A binder for this zinc ribbon domain-containing protein from Microbacteriaceae faces a chemically mixed surface. Greasy side chains on helices and strands lie beside arginines, aspartates and exposed backbone. Covering the greasy parts sheds water at a profit, but any polar group buried along the way needs a new partner.

The target sequence is: MPTFIPAQPRLSAIVRADASGELTISGTSRALIATDTARIRAGIIARCAAIGRQVGRPVRLTVADVDGTYQLGIHPDAFVQILNPDGTVDDAPESAQRIIGDSPCRHCSTPQSLRNNYCTLCGVKSPHDVEAGPASLRERDYQ

The starting design, a 63-residue minibinder, is: NKDNKDDWTLIATVTRYDKWLGKSFTFQVILFTKHKNLLKWLIAIVIAKYKGPNVKLEFEIRR

Every binding verdict here rests on computer assessment of predicted structures, so neither structures nor outcomes are measured. Each mutant is made from the best design so far, called the baseline, and compared with it.

## K40->L

If the binder carries K40->L, does binding suffer? Yes, predicted binding suffers badly. K40, on the binder's helix, lies against target R41 and forms a salt bridge with target D67. Leucine removes the like-charge pairing with the arginine, but it cannot make the bridge, and the mutant has no reliable placement on the target. The lysine seems to earn more than it costs.

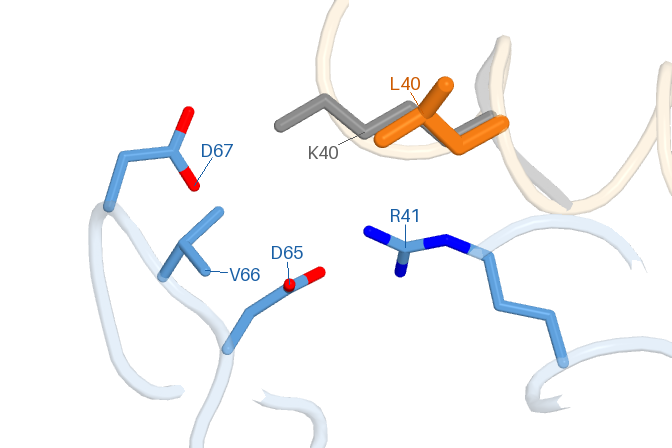
K40->L overlaid on the baseline pose, with the old side chain in gray, the new one in orange, and target R41, D65, V66 and D67 in blue. Only one of the repeated predictions is pictured each time, with dashes for its possible hydrogen bonds; a bond that most other predictions lack is treated as absent in the text.

## W41->M

What happens to binding with W41->M? It is predicted to deteriorate sharply. From the binder's helix, W41 reaches into a largely hydrophobic pocket that includes target V15, I45, V63, Y70 and L72, and it hydrogen-bonds to that tyrosine. With methionine, no convincing complex emerges. A slim, flexible chain probably cannot fill the space of a broad indole ring.

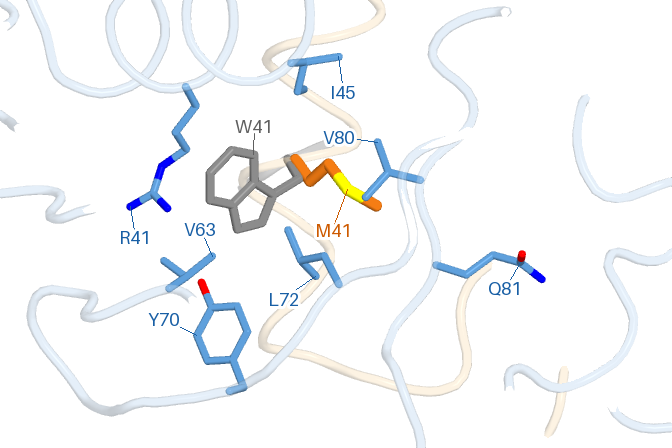
W41->M overlaid on the baseline pose, among target R41, I45, V63, Y70 and L72.

## H35->F

How does H35->F affect the thermodynamic favourability of binding? In the prediction, it goes far down. H35 sits in the loop before the binder's helix and rests on target I82. Phenylalanine might seem a natural partner for isoleucine, yet the mutant cannot be placed with confidence. Histidine's smaller size or polarity may matter, though the contact alone does not explain the loss.

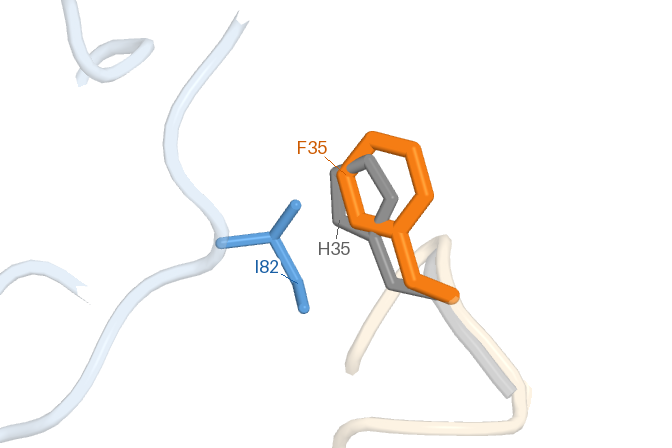
H35->F overlaid on the baseline pose, beside target I82.

## R16->H

Is R16->H tolerated without loss of affinity? No, predicted affinity falls. R16, on the binder's first strand, hydrogen-bonds to target S103. Histidine is shorter and usually neutral, so it may fail to reach the serine, although the mutant's pose is too uncertain to confirm this.

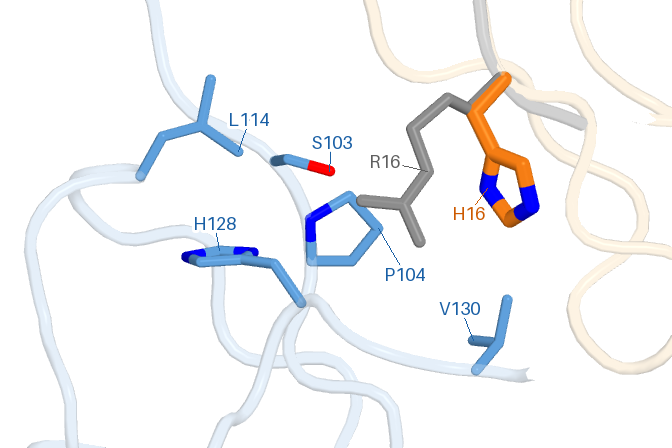
R16->H overlaid on the baseline pose, near target S103, P104 and L114.

## L38->E

Would binding suffer with L38->E? Yes, the modelled loss is large. L38, on the binder's helix, nestles against target V80, Q81 and I82, while the glutamate mutant finds no dependable pose. The likely trouble is the cost of pulling a charge out of water to lie beside valine and isoleucine.

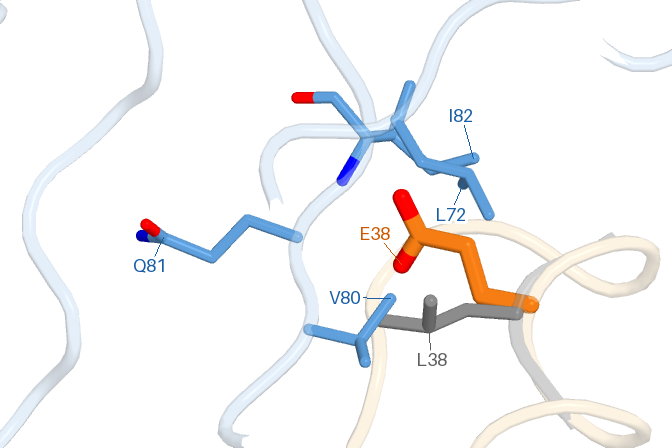
L38->E overlaid on the baseline pose, facing target L72, V80, Q81 and I82.

## I43->V

What does I43->V do to binding? Predicted binding stays about level. Neither isoleucine nor valine makes lasting contact with the target from this spot on the binder's helix, so trimming one carbon plausibly matters little. The starting design remains the baseline.

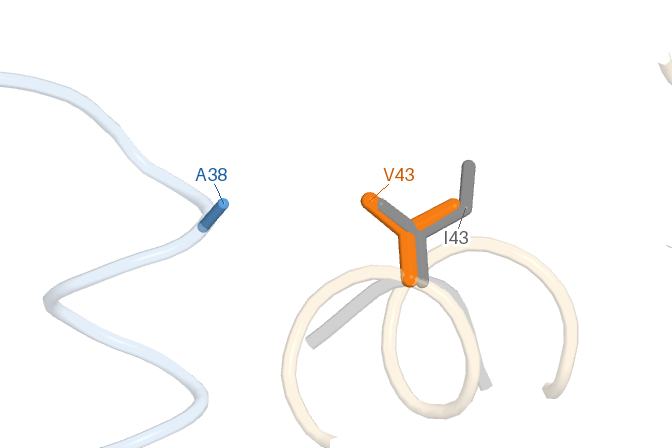
I43->V, shown with target A38.

## K40->W

How does the favourability of binding respond to K40->W? It is computed to drop steeply. Tryptophan offers more surface than the binder's lysine but no charge to pair with target D67, and no trustworthy pose results. Since leucine also fares badly here, the missing salt bridge is a plausible common cause.

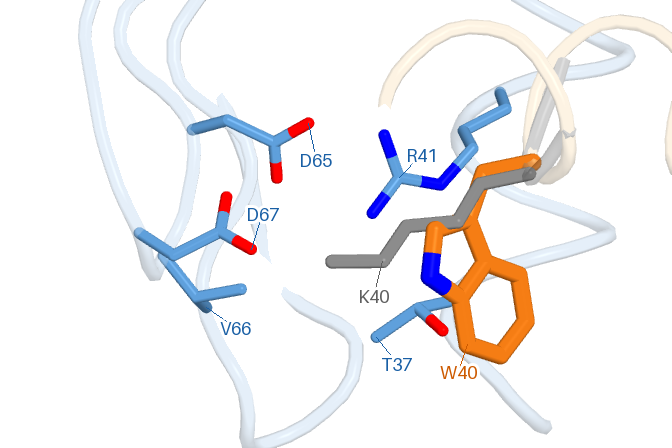
K40->W overlaid on the baseline pose, near target T37, R41, D65 and D67.

## F25->R

Can the binder take F25->R without losing affinity? Yes, and predicted affinity improves greatly. F25, on the binder's second strand, leans on target P104, whereas arginine only grazes target P111. That local change hardly explains the gain.

The binder also shifts, however. Its V29 now meets target I99 and its I47 meets target A38 and A42, while its L38 loses touch with target V80. The benefit may come from this new seating. The mutant becomes the baseline.

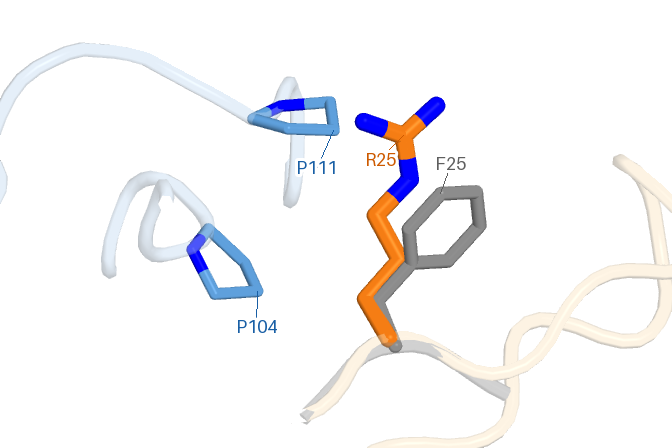
F25->R, shown with target P104 and P111.

## I45->Y

If the binder's helix carries I45->Y, does binding suffer? No, it is predicted to improve. The binder's isoleucine touches target I45, A78 and V80. Tyrosine keeps target A78, trades the others for F79, and hydrogen-bonds to Q97. Its longer, aromatic side chain may suit this ledge better, though the contributions of ring and hydroxyl cannot be separated here. The edit is carried forward.

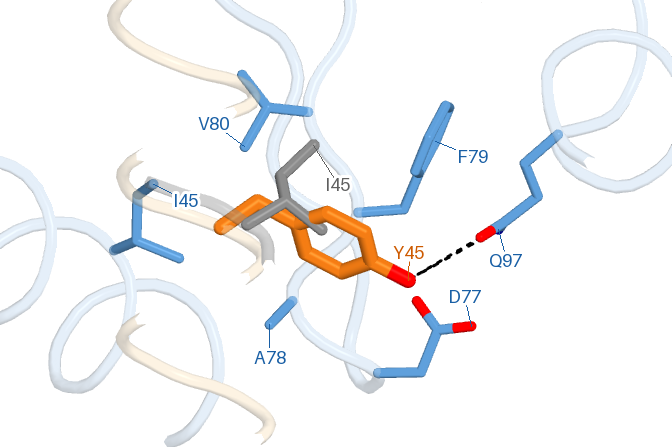
Binder edit I45->Y, among target I45, A78, F79, V80 and Q97.

## W20->K

What happens to binding when the binder carries W20->K? It is expected to stay about level. This loop position holds no persistent target contact with either residue, which probably explains why so drastic a swap counts for so little. Elsewhere, binder R25 and F27 pick up target P104 and L114, respectively, and binder K49 leaves target V130. The baseline keeps W20.

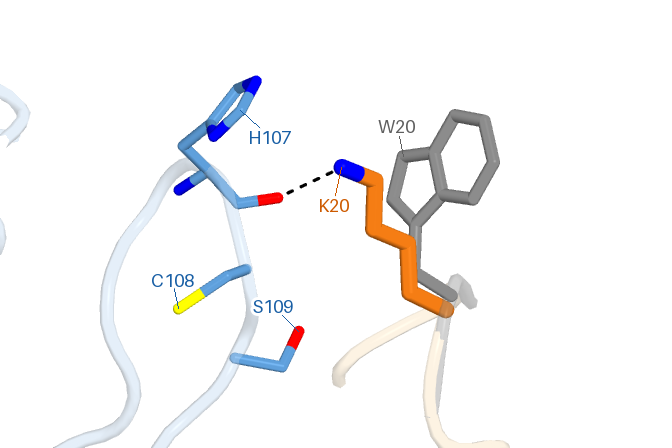
W20->K, shown with target H107, C108 and S109.

## L31->G

How is the favourability of binding affected by L31->G? It is predicted to fall a long way. L31, on the binder's second strand, lies against target Q97, while glycine merely brushes target R98 and I99. New hydrogen bonds from binder K49 and Y50 to target H128 and S103 do not compensate. Besides removing a side chain, glycine may loosen a strand that pairs with the target's backbone.

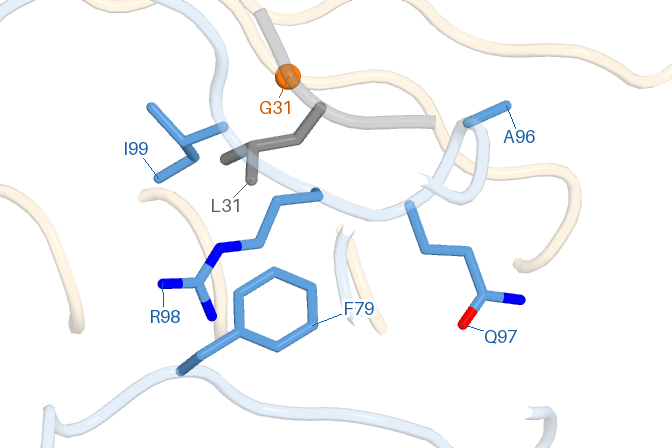
L31->G, beside target F79, Q97, R98 and I99.

## F32->P

Is affinity preserved with F32->P? Yes, computed affinity is about unchanged. F32, on the binder's second strand, makes a backbone hydrogen bond with target A96. Proline, which has no backbone NH, loses that bond and settles against target S95. It often disrupts strands, but may be tolerated because this one is ending. The edit is not kept.

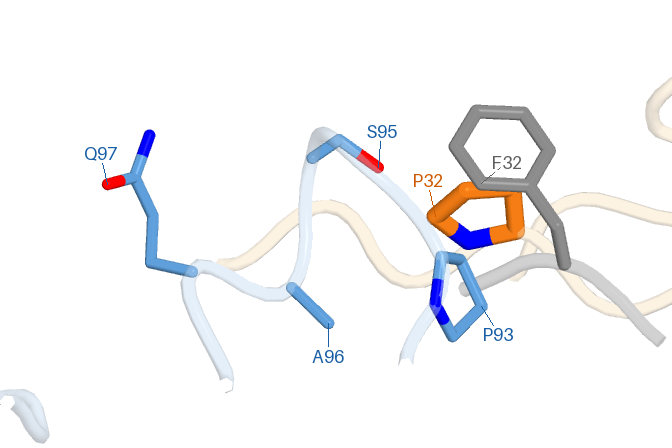
F32->P, beside target P93, S95, A96 and Q97.

## R25->F + L38->F + Y45->F + K51->G

Would binding suffer under R25->F + L38->F + Y45->F + K51->G? No, modelled binding improves. Binder F25 returns to target P104 while retaining P111. Binder F38 keeps the leucine's partners and also reaches target L72. Binder F45 gives up the hydrogen bond but still lies against target A78, F79 and Q97. Binder loop position 51 has only glancing contact before and after.

The pose shifts too, bringing binder D18, L21 and F27 against target P104, S109 and L114, respectively. The charge of binder K40 no longer crowds that of target R41, while binder W41 loses its contact with target I44 and its hydrogen bond to Y70. Fuller hydrophobic packing may explain the gain, but no single edit can claim it. All four enter the baseline.

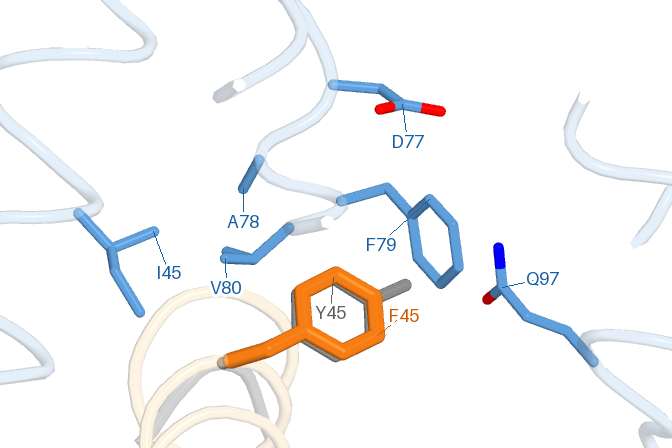
Y45->F, one of this mutant's edits, with target A78, F79, V80 and Q97.

## F27->Q + I30->E + F45->W + K49->N

What becomes of binding with F27->Q + I30->E + F45->W + K49->N? It is predicted to deteriorate severely. On the binder's second strand, F27 covers target G101, S103 and L114, whereas glutamine only skims the surface. Binder E30 gains a salt bridge to target R98 but loses the backbone hydrogen bond that isoleucine makes there.

On the binder's helix, W45 adds contact with target I45 and a hydrogen bond to the backbone of target A78, while N49 loses lysine's bond to the backbone of target D77. The binder shifts and sheds other contacts. The new polar links apparently cannot repay these losses, though the blame cannot be assigned to one edit.

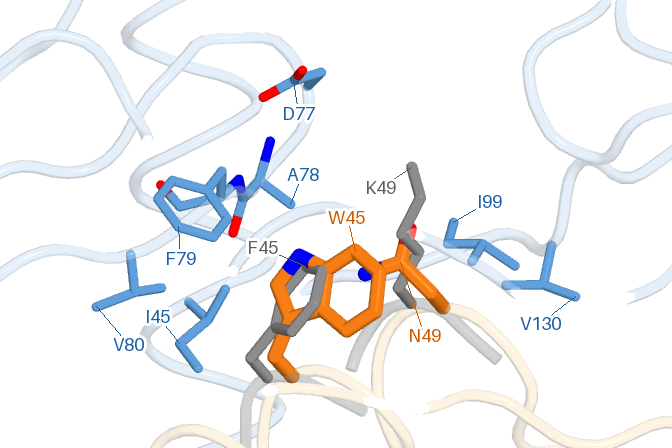
F45->W + K49->N, part of this mutant, near target I45, D77, A78 and F79.

## W41->L

How does W41->L change the favourability of binding? It goes far down in the prediction. In this baseline, binder W41 still occupies its pocket and now hydrogen-bonds to target D65. Leucine yields no credible bound arrangement. Together with methionine, it suggests that greasiness is not enough without the indole's size, shape or hydrogen-bond donor.

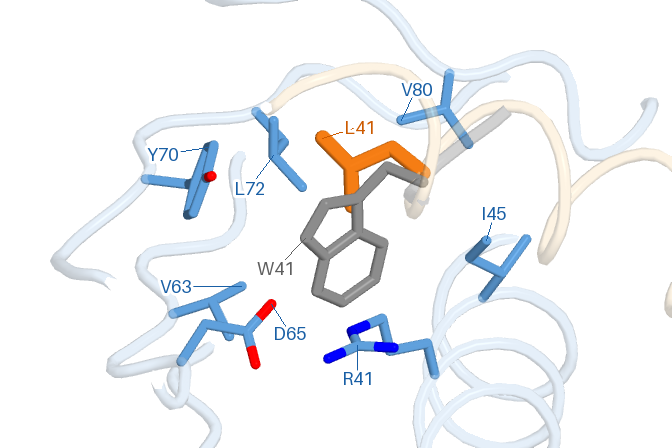
W41->L overlaid on the baseline pose, among target I45, V63, D65, Y70 and L72.

## L42->K + F45->W + I47->Y + A48->Y

Is L42->K + F45->W + I47->Y + A48->Y tolerated? No, much of the predicted affinity is lost. All four edits lie on the binder's helix, where L42 grazes target V80 and F45 rests by target F79. Binder I47 and A48 fit against the target's helix around A42. The mutant has no well-defined pose. Larger rings may crowd the two helices, and lysine brings charge to a greasy position, but these effects cannot be told apart.

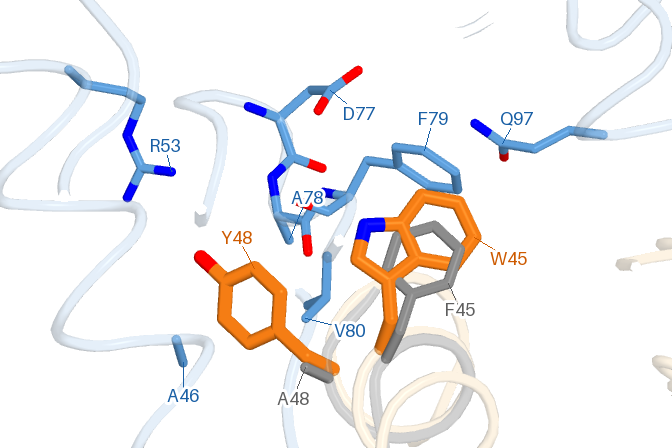
A48->Y + F45->W overlaid on the baseline pose, near target A46, R53, A78 and F79.

## L21->T

If L21->T is made, does binding suffer? No, it is expected to hold steady. The binder's loop loses its touch on target S109, and binder D18 leaves target P104, while binder V29 and F32 gain target Q97 and S95, respectively. The loop contact appears dispensable, but the edit is not carried forward.

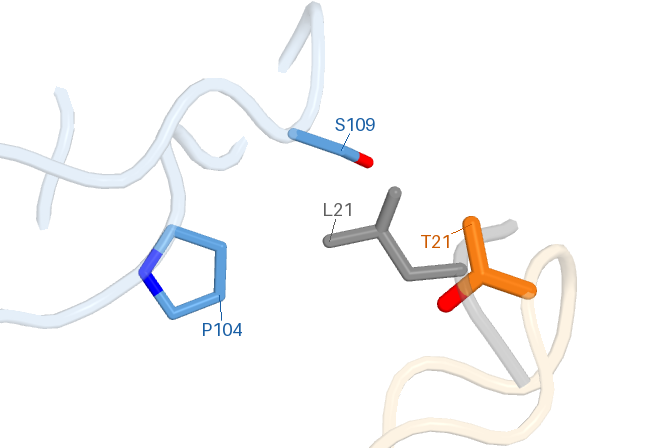
L21->T, shown with target P104 and S109.

## Y50->F

What happens to binding with Y50->F? Predicted binding stays about level. Y50, at the end of the binder's helix, lightly brushes target I99 and L114, and phenylalanine brushes only I99. The hydroxyl seems to contribute little, and the baseline stands.

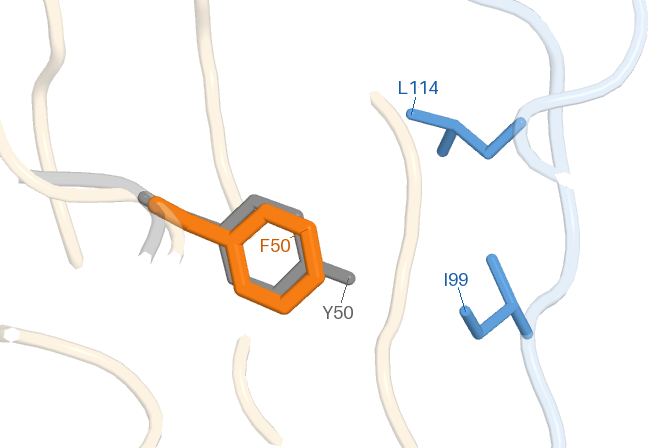
Y50->F, shown with target I99 and L114.

## What the target asks of a binder

The best design overall comes from R25->F + L38->F + Y45->F + K51->G. It ranks far above the start, with a confidently predicted interface. Because position 25 returns to phenylalanine, its net edits are L38->F + I45->F + K51->G.

Its sequence is: NKDNKDDWTLIATVTRYDKWLGKSFTFQVILFTKHKNFLKWLIAFVIAKYGGPNVKLEFEIRR

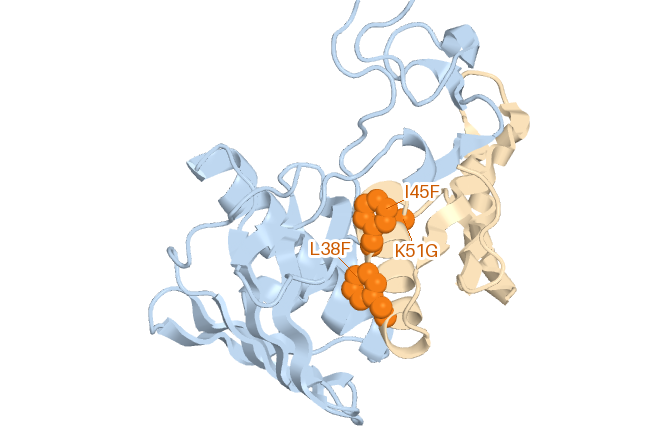
The final complex, with the target in pale blue, the binder in pale orange, and side chains that differ from the start as orange spheres.

The predictions favor a binder helix anchored by W41 in the pocket around target V63, Y70 and L72, with binder K40 alongside to pair with target D67. They favor a hydrophobic residue at binder position 38 and an aromatic ring at 45, both phenylalanine in the best design. That design also keeps H35 against target I82, and I47 and the small A48 against the target's helix.

In the favored models, the binder's second strand carries much of the remaining interface. Its Q28 and I30 pair backbone to backbone with target I100 and R98, flanked by hydrophobic binder residues F27 and L31. From the binder's first strand, R16 reaches target S103. Binder positions 20, 21, 32, 43 and 50 accept the edits tried, and position 25 accommodates arginine or phenylalanine.

On the binder, the predictions argue against shrinking W41, making position 40 hydrophobic, or placing an acid at 38, glycine at 31, phenylalanine at 35 or histidine at 16. More tentatively, since those edits come in groups, they disfavor crowding the helix face with large rings and trading the strand's hydrophobic side chains for polar ones.